# Side-chain chemistry at an antibody interface with a TUDOR domain

A protein surface that mixes strands with polar, charged loops poses a problem of compensation. A binder must displace water to cover it, and each polar group buried along the way needs a new partner. Here that surface belonged to the hypervirulence associated protein TUDOR domain-containing protein from Dikarya, and the binder was an antibody Fv. All structures and binding outcomes described here were predicted by computation rather than measured.

Target sequence: MCDNKVTDKHENVINPGDYVGTKIRGGMHEGHVEEIIMDQKRAEEVAVKNPPKVRFKNKNGKMVAHNPSTLEINDTQ

Starting Fv: VH: QVQLVQSGAEVKKPGASVKVSCKASGYTFTSYLMHWVRQAPGQGLEWMGRINPENGEAKYAPRLQDRVTMTRDTSTSTVYMELSSLRSEDTAVYYCARVQEPTGILYWGQGTTVTVSS VL: DVVMTQSPLSLPVTLGQPASISCKSSQSLLNAFGDNALHWFQQRPGQSPRRLIYKASNRDSGVPDRFSGSGSGTDFTLKISRVEAEDVGVYYCMQSLKIQRTFGQGTRLEIK

Predicted starting complex, target first:
Amino acid sequence: MCDNKVTDKHENVINPGDYVGTKIRGGMHEGHVEEIIMDQKRAEEVAVKNPPKVRFKNKNGKMVAHNPSTLEINDTQ
Amino acid sequence: QVQLVQSGAEVKKPGASVKVSCKASGYTFTSYLMHWVRQAPGQGLEWMGRINPENGEAKYAPRLQDRVTMTRDTSTSTVYMELSSLRSEDTAVYYCARVQEPTGILYWGQGTTVTVSS
Amino acid sequence: DVVMTQSPLSLPVTLGQPASISCKSSQSLLNAFGDNALHWFQQRPGQSPRRLIYKASNRDSGVPDRFSGSGSGTDFTLKISRVEAEDVGVYYCMQSLKIQRTFGQGTRLEIK
Repeated sequence: MCDNKVTDKHENVINPGDYVGTKIRGGMHEGHVEEIIMDQKRAEEVAVKNPPKVRFKNKNGKMVAHNPSTLEINDTQ
Repeated sequence: QVQLVQSGAEVKKPGASVKVSCKASGYTFTSYLMHWVRQAPGQGLEWMGRINPENGEAKYAPRLQDRVTMTRDTSTSTVYMELSSLRSEDTAVYYCARVQEPTGILYWGQGTTVTVSS
Repeated sequence: DVVMTQSPLSLPVTLGQPASISCKSSQSLLNAFGDNALHWFQQRPGQSPRRLIYKASNRDSGVPDRFSGSGSGTDFTLKISRVEAEDVGVYYCMQSLKIQRTFGQGTRLEIK
């Protein structure tokens, strides 16, 4: 569905399964995209504010969510 | 051991389509992206796109996106690249390729020669 | 598109002597992960390409240590410390910062 597309900081389309990352204070969040949250109803179900958000499990096992434009896709591995 | 075996050479006329296959073995097929790269005679390498075999999602080079389709069949561990509306400049060797994290080893198929001639 | 420019395009080298290949990108290849998304490939005559160096300076498994990569941002170099007969072929740099990968034009290495 073209209307559900979000892009990373380099204007690359983000899809579930893509490996993404962003710098945070004191480190980095990175992982495989599990869900792209586009609407308010789904955001409330997973306790995420201000869609759209990209939700993934970080290296420490915790779920995180970030604005798509702050992320960078890394599919070189 | 990882192996990527591609389908045989093809001769096509302008305006036709070609579908090249790449059968993977020796690893978990759905765990790694598969890329397609082509090389025209005497020329350099051109990236065409890549597919995620787990979910079938593909990303294509913008110059080709109107003519290229990548698919996969998880039951046979095979990816396919189809290029339509063939032109003489599509004459090339077509390669599938897979990257392995974290060792950095990259595996290539043997190549498939596609010749487009009137 | 990210443009990758190699020099020289033809590189005749005497056996046992060093060789150096330059690759320049139209924009920085340093990504958010702290890696330079620049890779080097070798294509021997009649063979599929194979990767030698990934992320600017990391040798792939099985690549001889006479090959080394260096550089950051926009300027990268592949060096062969002592060229051997088996090193004949075409060398390409490739960027992977963008989903659309782009290759340099290639450098043909020949023994003179």

Numbering is sequential along each chain and follows no antibody scheme. Binder residues are labelled heavy or light. Each variant was made from, and compared with, the best design at that point, called the reference.

In the starting model, light F33 lay against target Y19, V20, G21, M28, E30 and N74, a patch formed mostly by strands. Heavy R50 made salt bridges with target D18 and D75, heavy K59 with D18, and light R101 with D75.

## Light F33I/R101K

The double mutation light F33I/R101K was inferior by the score. In CDR-L1, a branched aliphatic group replaced the ring on the strand patch. In CDR-L3, lysine replaced an arginine that had engaged both the carboxylate and the backbone of target D75. The variant could not be placed reliably on the target, and the effects of the two mutations could not be separated.

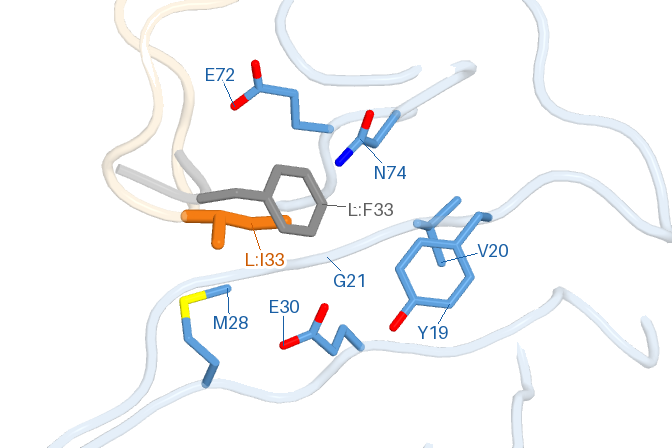
Light F33I near target Y19, M28, E30 and N74, with the old side chain gray, the new one orange and target residues blue. Only one of the repeated predictions is pictured each time, with dashes for its possible hydrogen bonds; a bond that most other predictions lack is treated as absent in the text.

## Light F33W

Light F33W was predicted to be beneficial. Tryptophan kept the packing partners of phenylalanine, reached target E72 and formed a hydrogen bond to target E30. Elsewhere, heavy E101 came to rest against target T76. An indole offers a broader face than a phenyl ring and carries an NH donor, which probably suited a patch combining nonpolar surface with carboxylates. This variant became the reference.

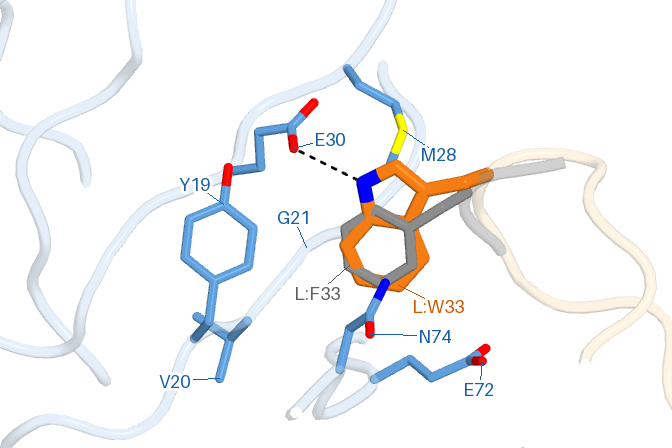
Light F33W with target Y19, V20, G21, M28, E30, E72 and N74.

## Light W33L

The light W33L variant was far inferior by the score. No dependable model of its complex emerged, so new contacts could not be assigned. Leucine is hydrophobic but lacks the flat face and the donor of tryptophan, suggesting that hydrophobicity alone was insufficient here.

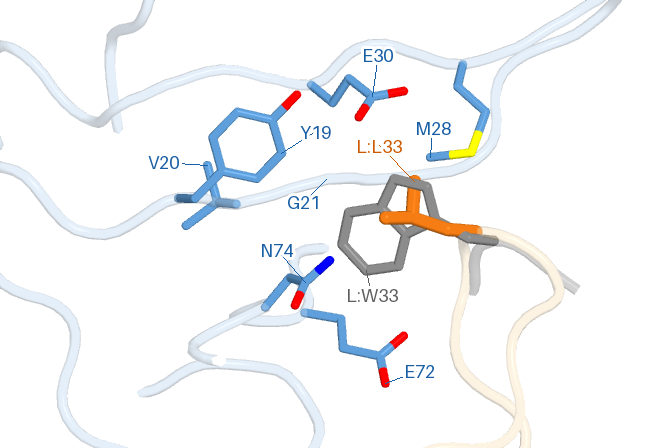
Light W33L beside target Y19, M28, E30 and E72.

## Light W33T

Light W33T was predicted to be strongly deleterious, and the binding geometry was again uncertain. Threonine can donate a hydrogen bond, but its short side chain was unlikely to span the patch or to reach target E30 as the indole had. Tryptophan stayed in the reference.

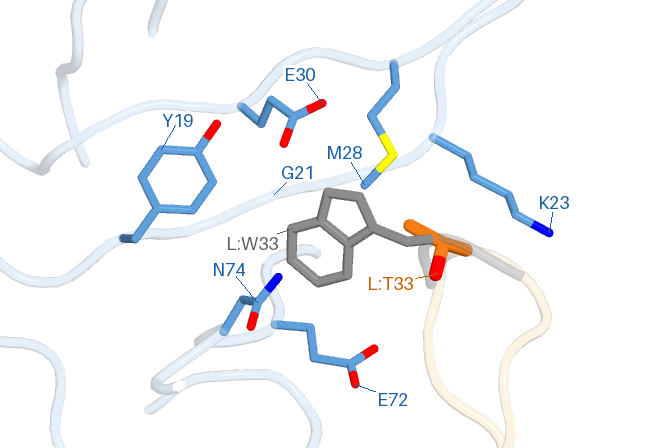
Light W33T among target Y19, K23, M28, E30 and N74.

## Heavy N55I

In CDR-H2, heavy N55I was predicted to be neutral. Both asparagine and isoleucine only grazed target P16. With so little surface involved, exchanging an amide for a hydrocarbon apparently mattered little, and the mutation was not kept.

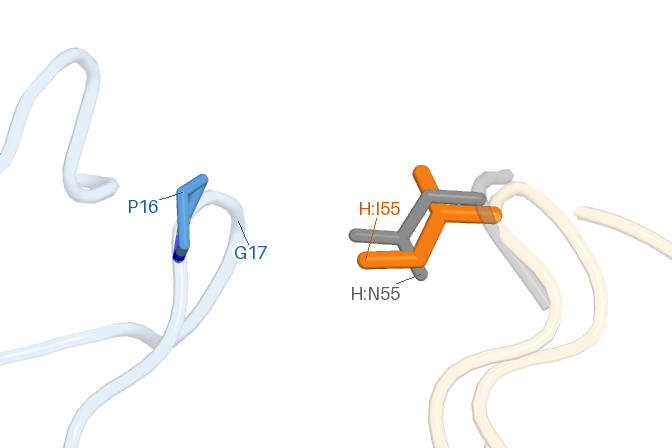
Heavy N55I next to target P16 and G17.

## Light L97E

Light L97E, in CDR-L3, gave a variant that was inferior by the score. Leucine had rested against target H10. Glutamate formed a hydrogen bond to that histidine but also brought its negative charge close to target E72. Repulsion and the cost of desolvating a carboxylate plausibly outweighed the new bond, and leucine was retained.

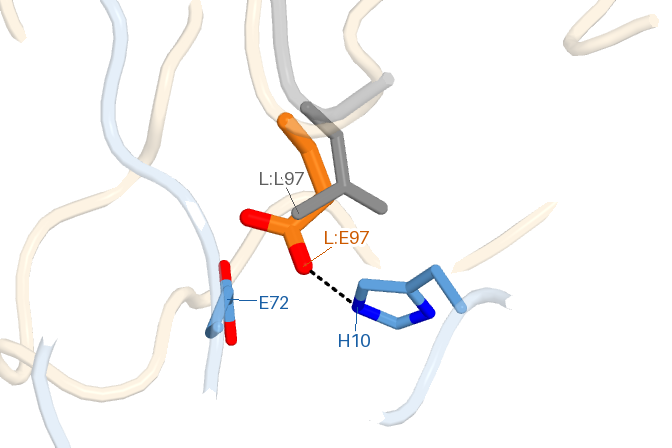
Light L97E with target H10 and E72.

## Heavy E101D

Heavy E101D, in CDR-H3, was about level with the reference by the score. Glutamate had packed against target T76, whereas aspartate, one methylene shorter, merely brushed T76 and Q77. Light I99 also lost its contact with target D75. These contacts seemed to contribute little, and the reference was unchanged.

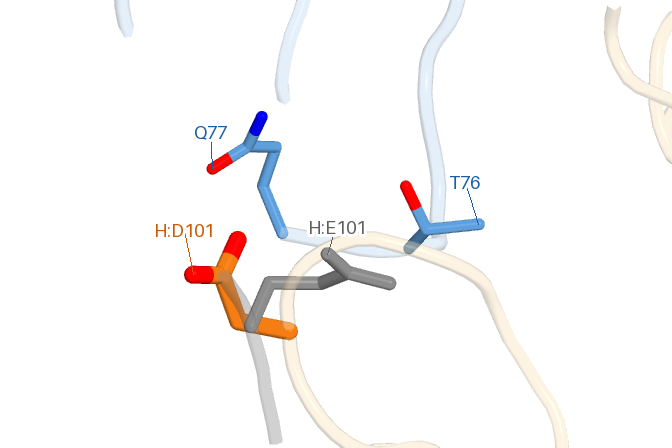
Heavy E101D near target T76 and Q77.

## Heavy L33V

The prediction for heavy L33V, in CDR-H1, was neutral. Leucine had lain against target D75, while the shorter valine made no persistent contact. The salt bridge from heavy R50 to target D18 and the packing of heavy E57 against target N15 also disappeared. The contacts did not explain why these losses were tolerated. Leucine was kept.

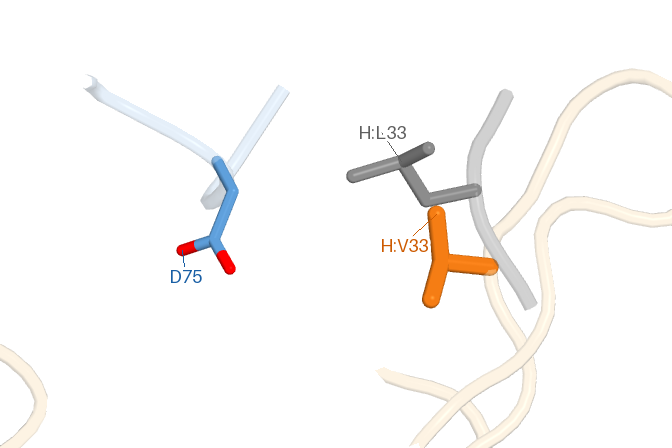
Heavy L33V beside target D75.

## Light N31P

By the score, light N31P was far inferior. Asparagine had made only glancing contact with target E72, yet the proline variant had no reliable bound arrangement. Proline removes a backbone NH and restricts the main chain, so it may have distorted the CDR-L1 loop that presented light A32 and W33. A residue can matter to an interface while contributing little surface of its own.

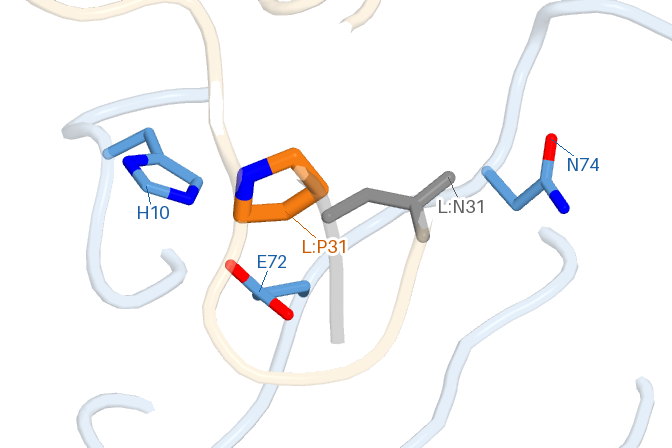
Light N31P with target H10, E72 and N74.

## Light A32K

The neighbouring mutation, light A32K, was predicted to be severely deleterious. Alanine had sat against target E72 and made a backbone hydrogen bond to it. Although lysine might seem a natural partner for that glutamate, the complex could not be modelled with confidence. A long side chain may not have fitted where the main chain approached so closely, and nearby target lysines may have opposed its charge.

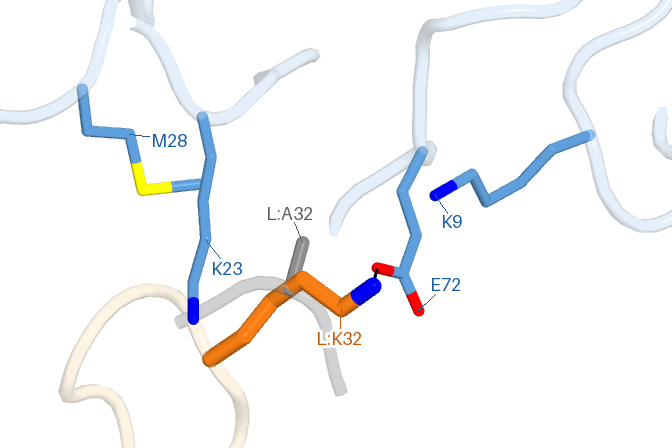
Light A32K amid target K9, K23, M28 and E72.

## Heavy E57I

Heavy E57I, in CDR-H2, was superior by the score. Glutamate had packed against target N15 while holding its charge near target D18. Isoleucine preserved the packing without the charge, so relief of repulsion was the likely benefit. Elsewhere, heavy V99 gained contact with target T76, and light I99 lost contact with target D75. The new reference carried heavy E57I together with light F33W.

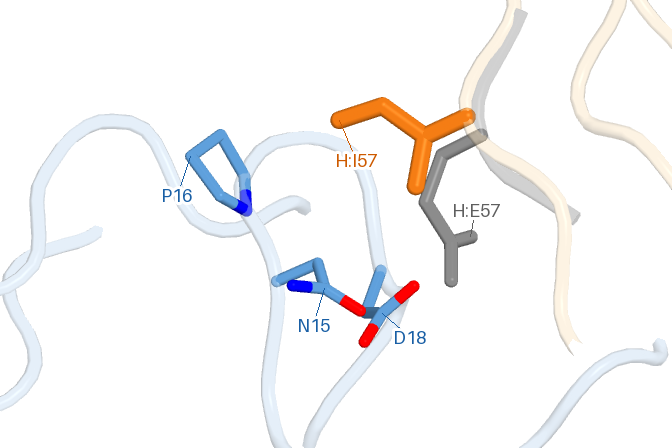
Heavy E57I near target N15, P16 and D18.

## Heavy T103H

Heavy T103H was predicted to be neutral. This CDR-H3 threonine had scarcely reached target T76, and histidine found no lasting partner. Light I99 regained its contact with target D75 as heavy V99 lost its own with T76. The position appeared peripheral, and the mutation was not carried forward.

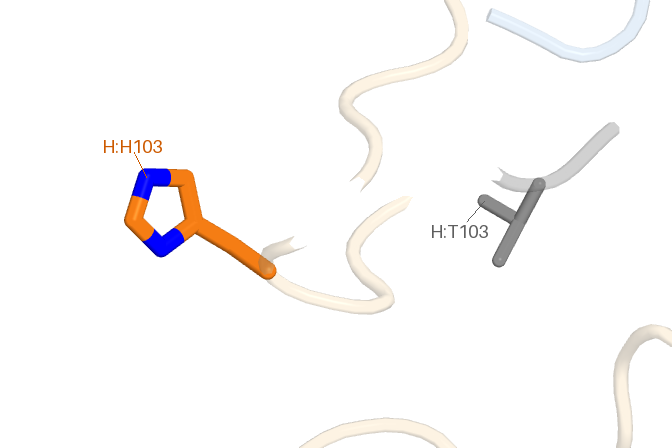
Heavy T103H, with the old binder laid onto the new pose and no target residue close enough to be drawn.

## Light I99V

The CDR-L3 mutation light I99V was predicted to be beneficial. Valine packed against target N12 and I73, just as isoleucine had in the reference, so the contacts did not account for the gain. One possibility is that the smaller β-branched side chain fitted the same space with less strain. The mutation joined the reference.

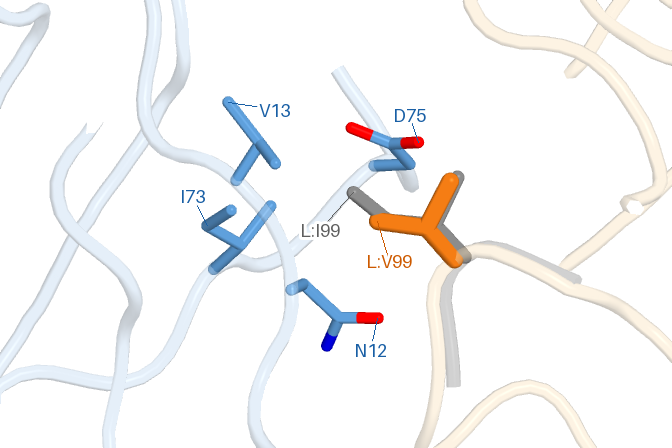
Light I99V with target N12, V13, I73 and D75.

## Light W33M

Light W33M produced a variant that was far inferior by the score. Of the whole patch covered by tryptophan, methionine retained only target M28, and the hydrogen bond to target E30 was gone. A new hydrogen bond from heavy K59 to target N15 did not make up the difference. As with leucine and threonine, the result pointed to a need for a broad, rigid aromatic surface.

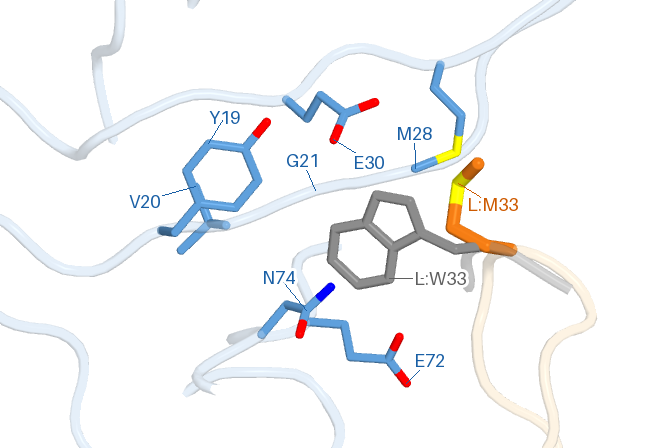
Light W33M beside target Y19, G21, M28, E30 and N74.

## Heavy Y32F

Heavy Y32F was essentially equal to the reference by the score. Neither ring held a steady contact with the target from this CDR-H1 position, which probably made the hydroxyl dispensable. Tyrosine remained in place.

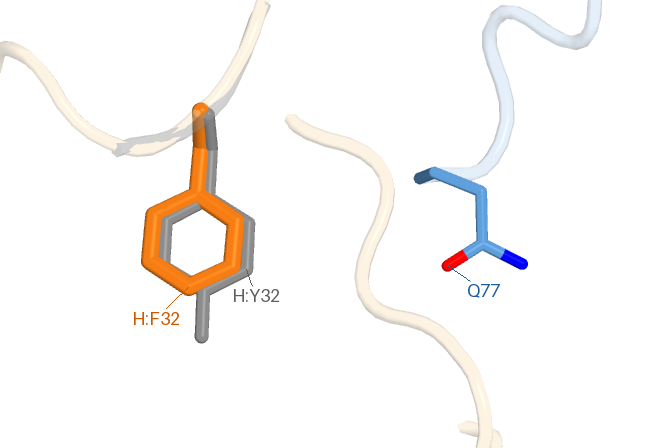
Heavy Y32F with target Q77.

## Heavy K59R/light N31D

The combination heavy K59R/light N31D was predicted to be strongly deleterious. Arginine kept the lysine's hydrogen bond to the backbone of target V13 and its salt bridge with D18, and added packing against N15. Light D31 lightly touched target E72, as asparagine had, and also N74.

No lost contact explained the decline. An acid near target E72, or a disturbance of CDR-L1 like that proposed for light N31P, could have been responsible. Neither mutation was tested alone, however, and neither was kept.

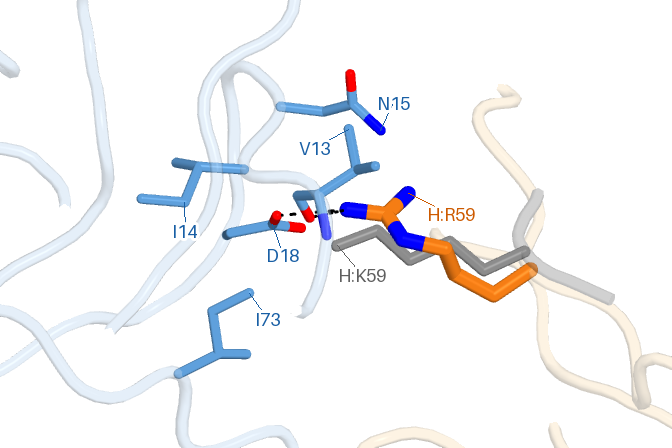
Heavy K59R near target V13, N15 and D18.

## Heavy V99N/E101P

The CDR-H3 pair heavy V99N/E101P was superior by the score. In the reference, heavy V99 had only skimmed target T76, and heavy E101 had been similarly marginal at T76 and Q77. Asparagine now packed against T76 and formed hydrogen bonds to the target backbone at D75 and T76, while proline lay against Q77.

An amide is well suited to pairing with exposed peptide groups, and proline may have stiffened the loop while removing a charge near an acidic stretch of the target. The gain could not be assigned to either mutation alone. Both entered the reference.

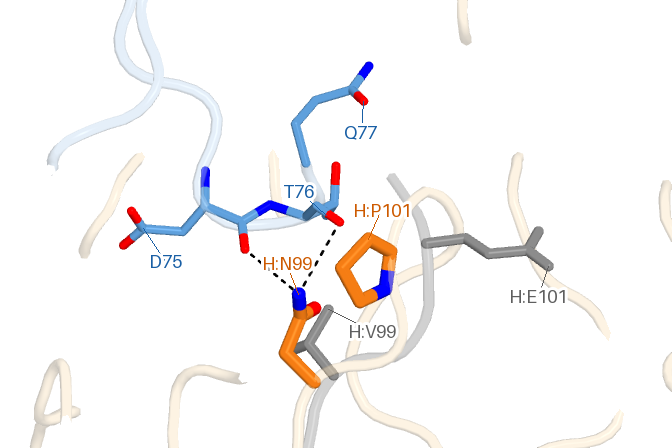
Heavy V99N/E101P alongside target D75, T76 and Q77.

## Light W33F/S96G

Light W33F/S96G was predicted to be deleterious. Phenylalanine still covered target Y19, G21, M28, E30 and N74, but lost the packing against V20 and E72 and the hydrogen bond to E30. Glycine gave up the serine's faint contact with target T76 and may have loosened CDR-L3. The outcome agreed with the earlier advantage of tryptophan over phenylalanine, although the contribution of light S96G remained unknown. The reference stood.

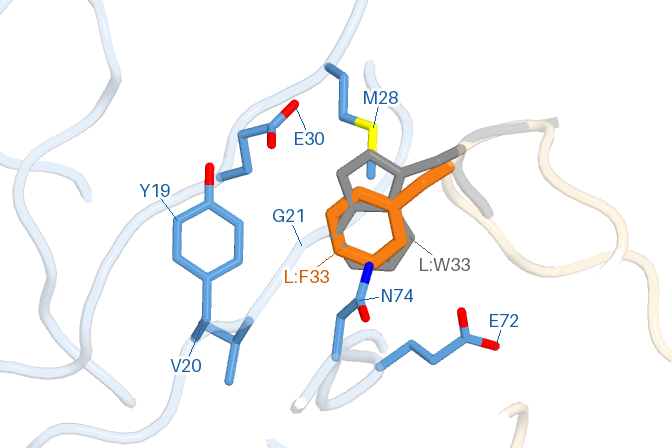
Light W33F with target Y19, V20, M28, E30 and E72.

## Heavy E57I/V99N/E101P with light F33W/I99V

The best design of the series combined heavy E57I/V99N/E101P with light F33W/I99V. It was far superior to the starting Fv by the score, and its interface was modelled with confidence.

Final Fv: VH: QVQLVQSGAEVKKPGASVKVSCKASGYTFTSYLMHWVRQAPGQGLEWMGRINPENGIAKYAPRLQDRVTMTRDTSTSTVYMELSSLRSEDTAVYYCARNQPPTGILYWGQGTTVTVSS VL: DVVMTQSPLSLPVTLGQPASISCKSSQSLLNAWGDNALHWFQQRPGQSPRRLIYKASNRDSGVPDRFSGSGSGTDFTLKISRVEAEDVGVYYCMQSLKVQRTFGQGTRLEIK

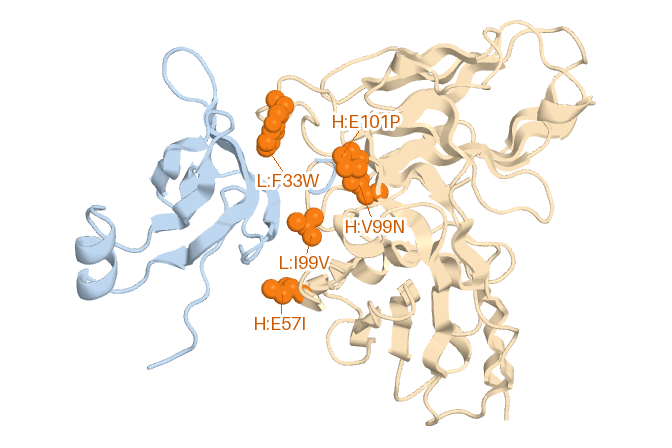
The whole final complex, with the target pale blue, the binder pale orange and the side chains that differ from the start as orange spheres.

## What the target asks of a binder

The predictions favored, most clearly, a large aromatic side chain at light 33. Tryptophan was the best of those tried, covering the patch around target Y19 and M28 while hydrogen bonding to E30. Beside it, they favored a small alanine at light 32, close against target E72, and asparagine at light 31, perhaps to preserve the shape of the loop.

Around that anchor, uncharged side chains were preferred: isoleucine at heavy 57 against target N15, leucine at light 97 against H10, and a compact valine at light 99 against N12 and I73. Asparagine at heavy 99 and proline at heavy 101, taken together, suited the target segment from D75 to Q77. Heavy R50 and K59 supplied the final model's salt bridges, both to target D18 and the arginine also to D75, although neither was varied alone. Single mutations at heavy 32, 33, 55 and 103 made little difference.

The changes to avoid, according to the predictions, were a nonaromatic residue at light 33, proline at light 31, a long cationic side chain at light 32, and carboxylates close to target D18 or E72.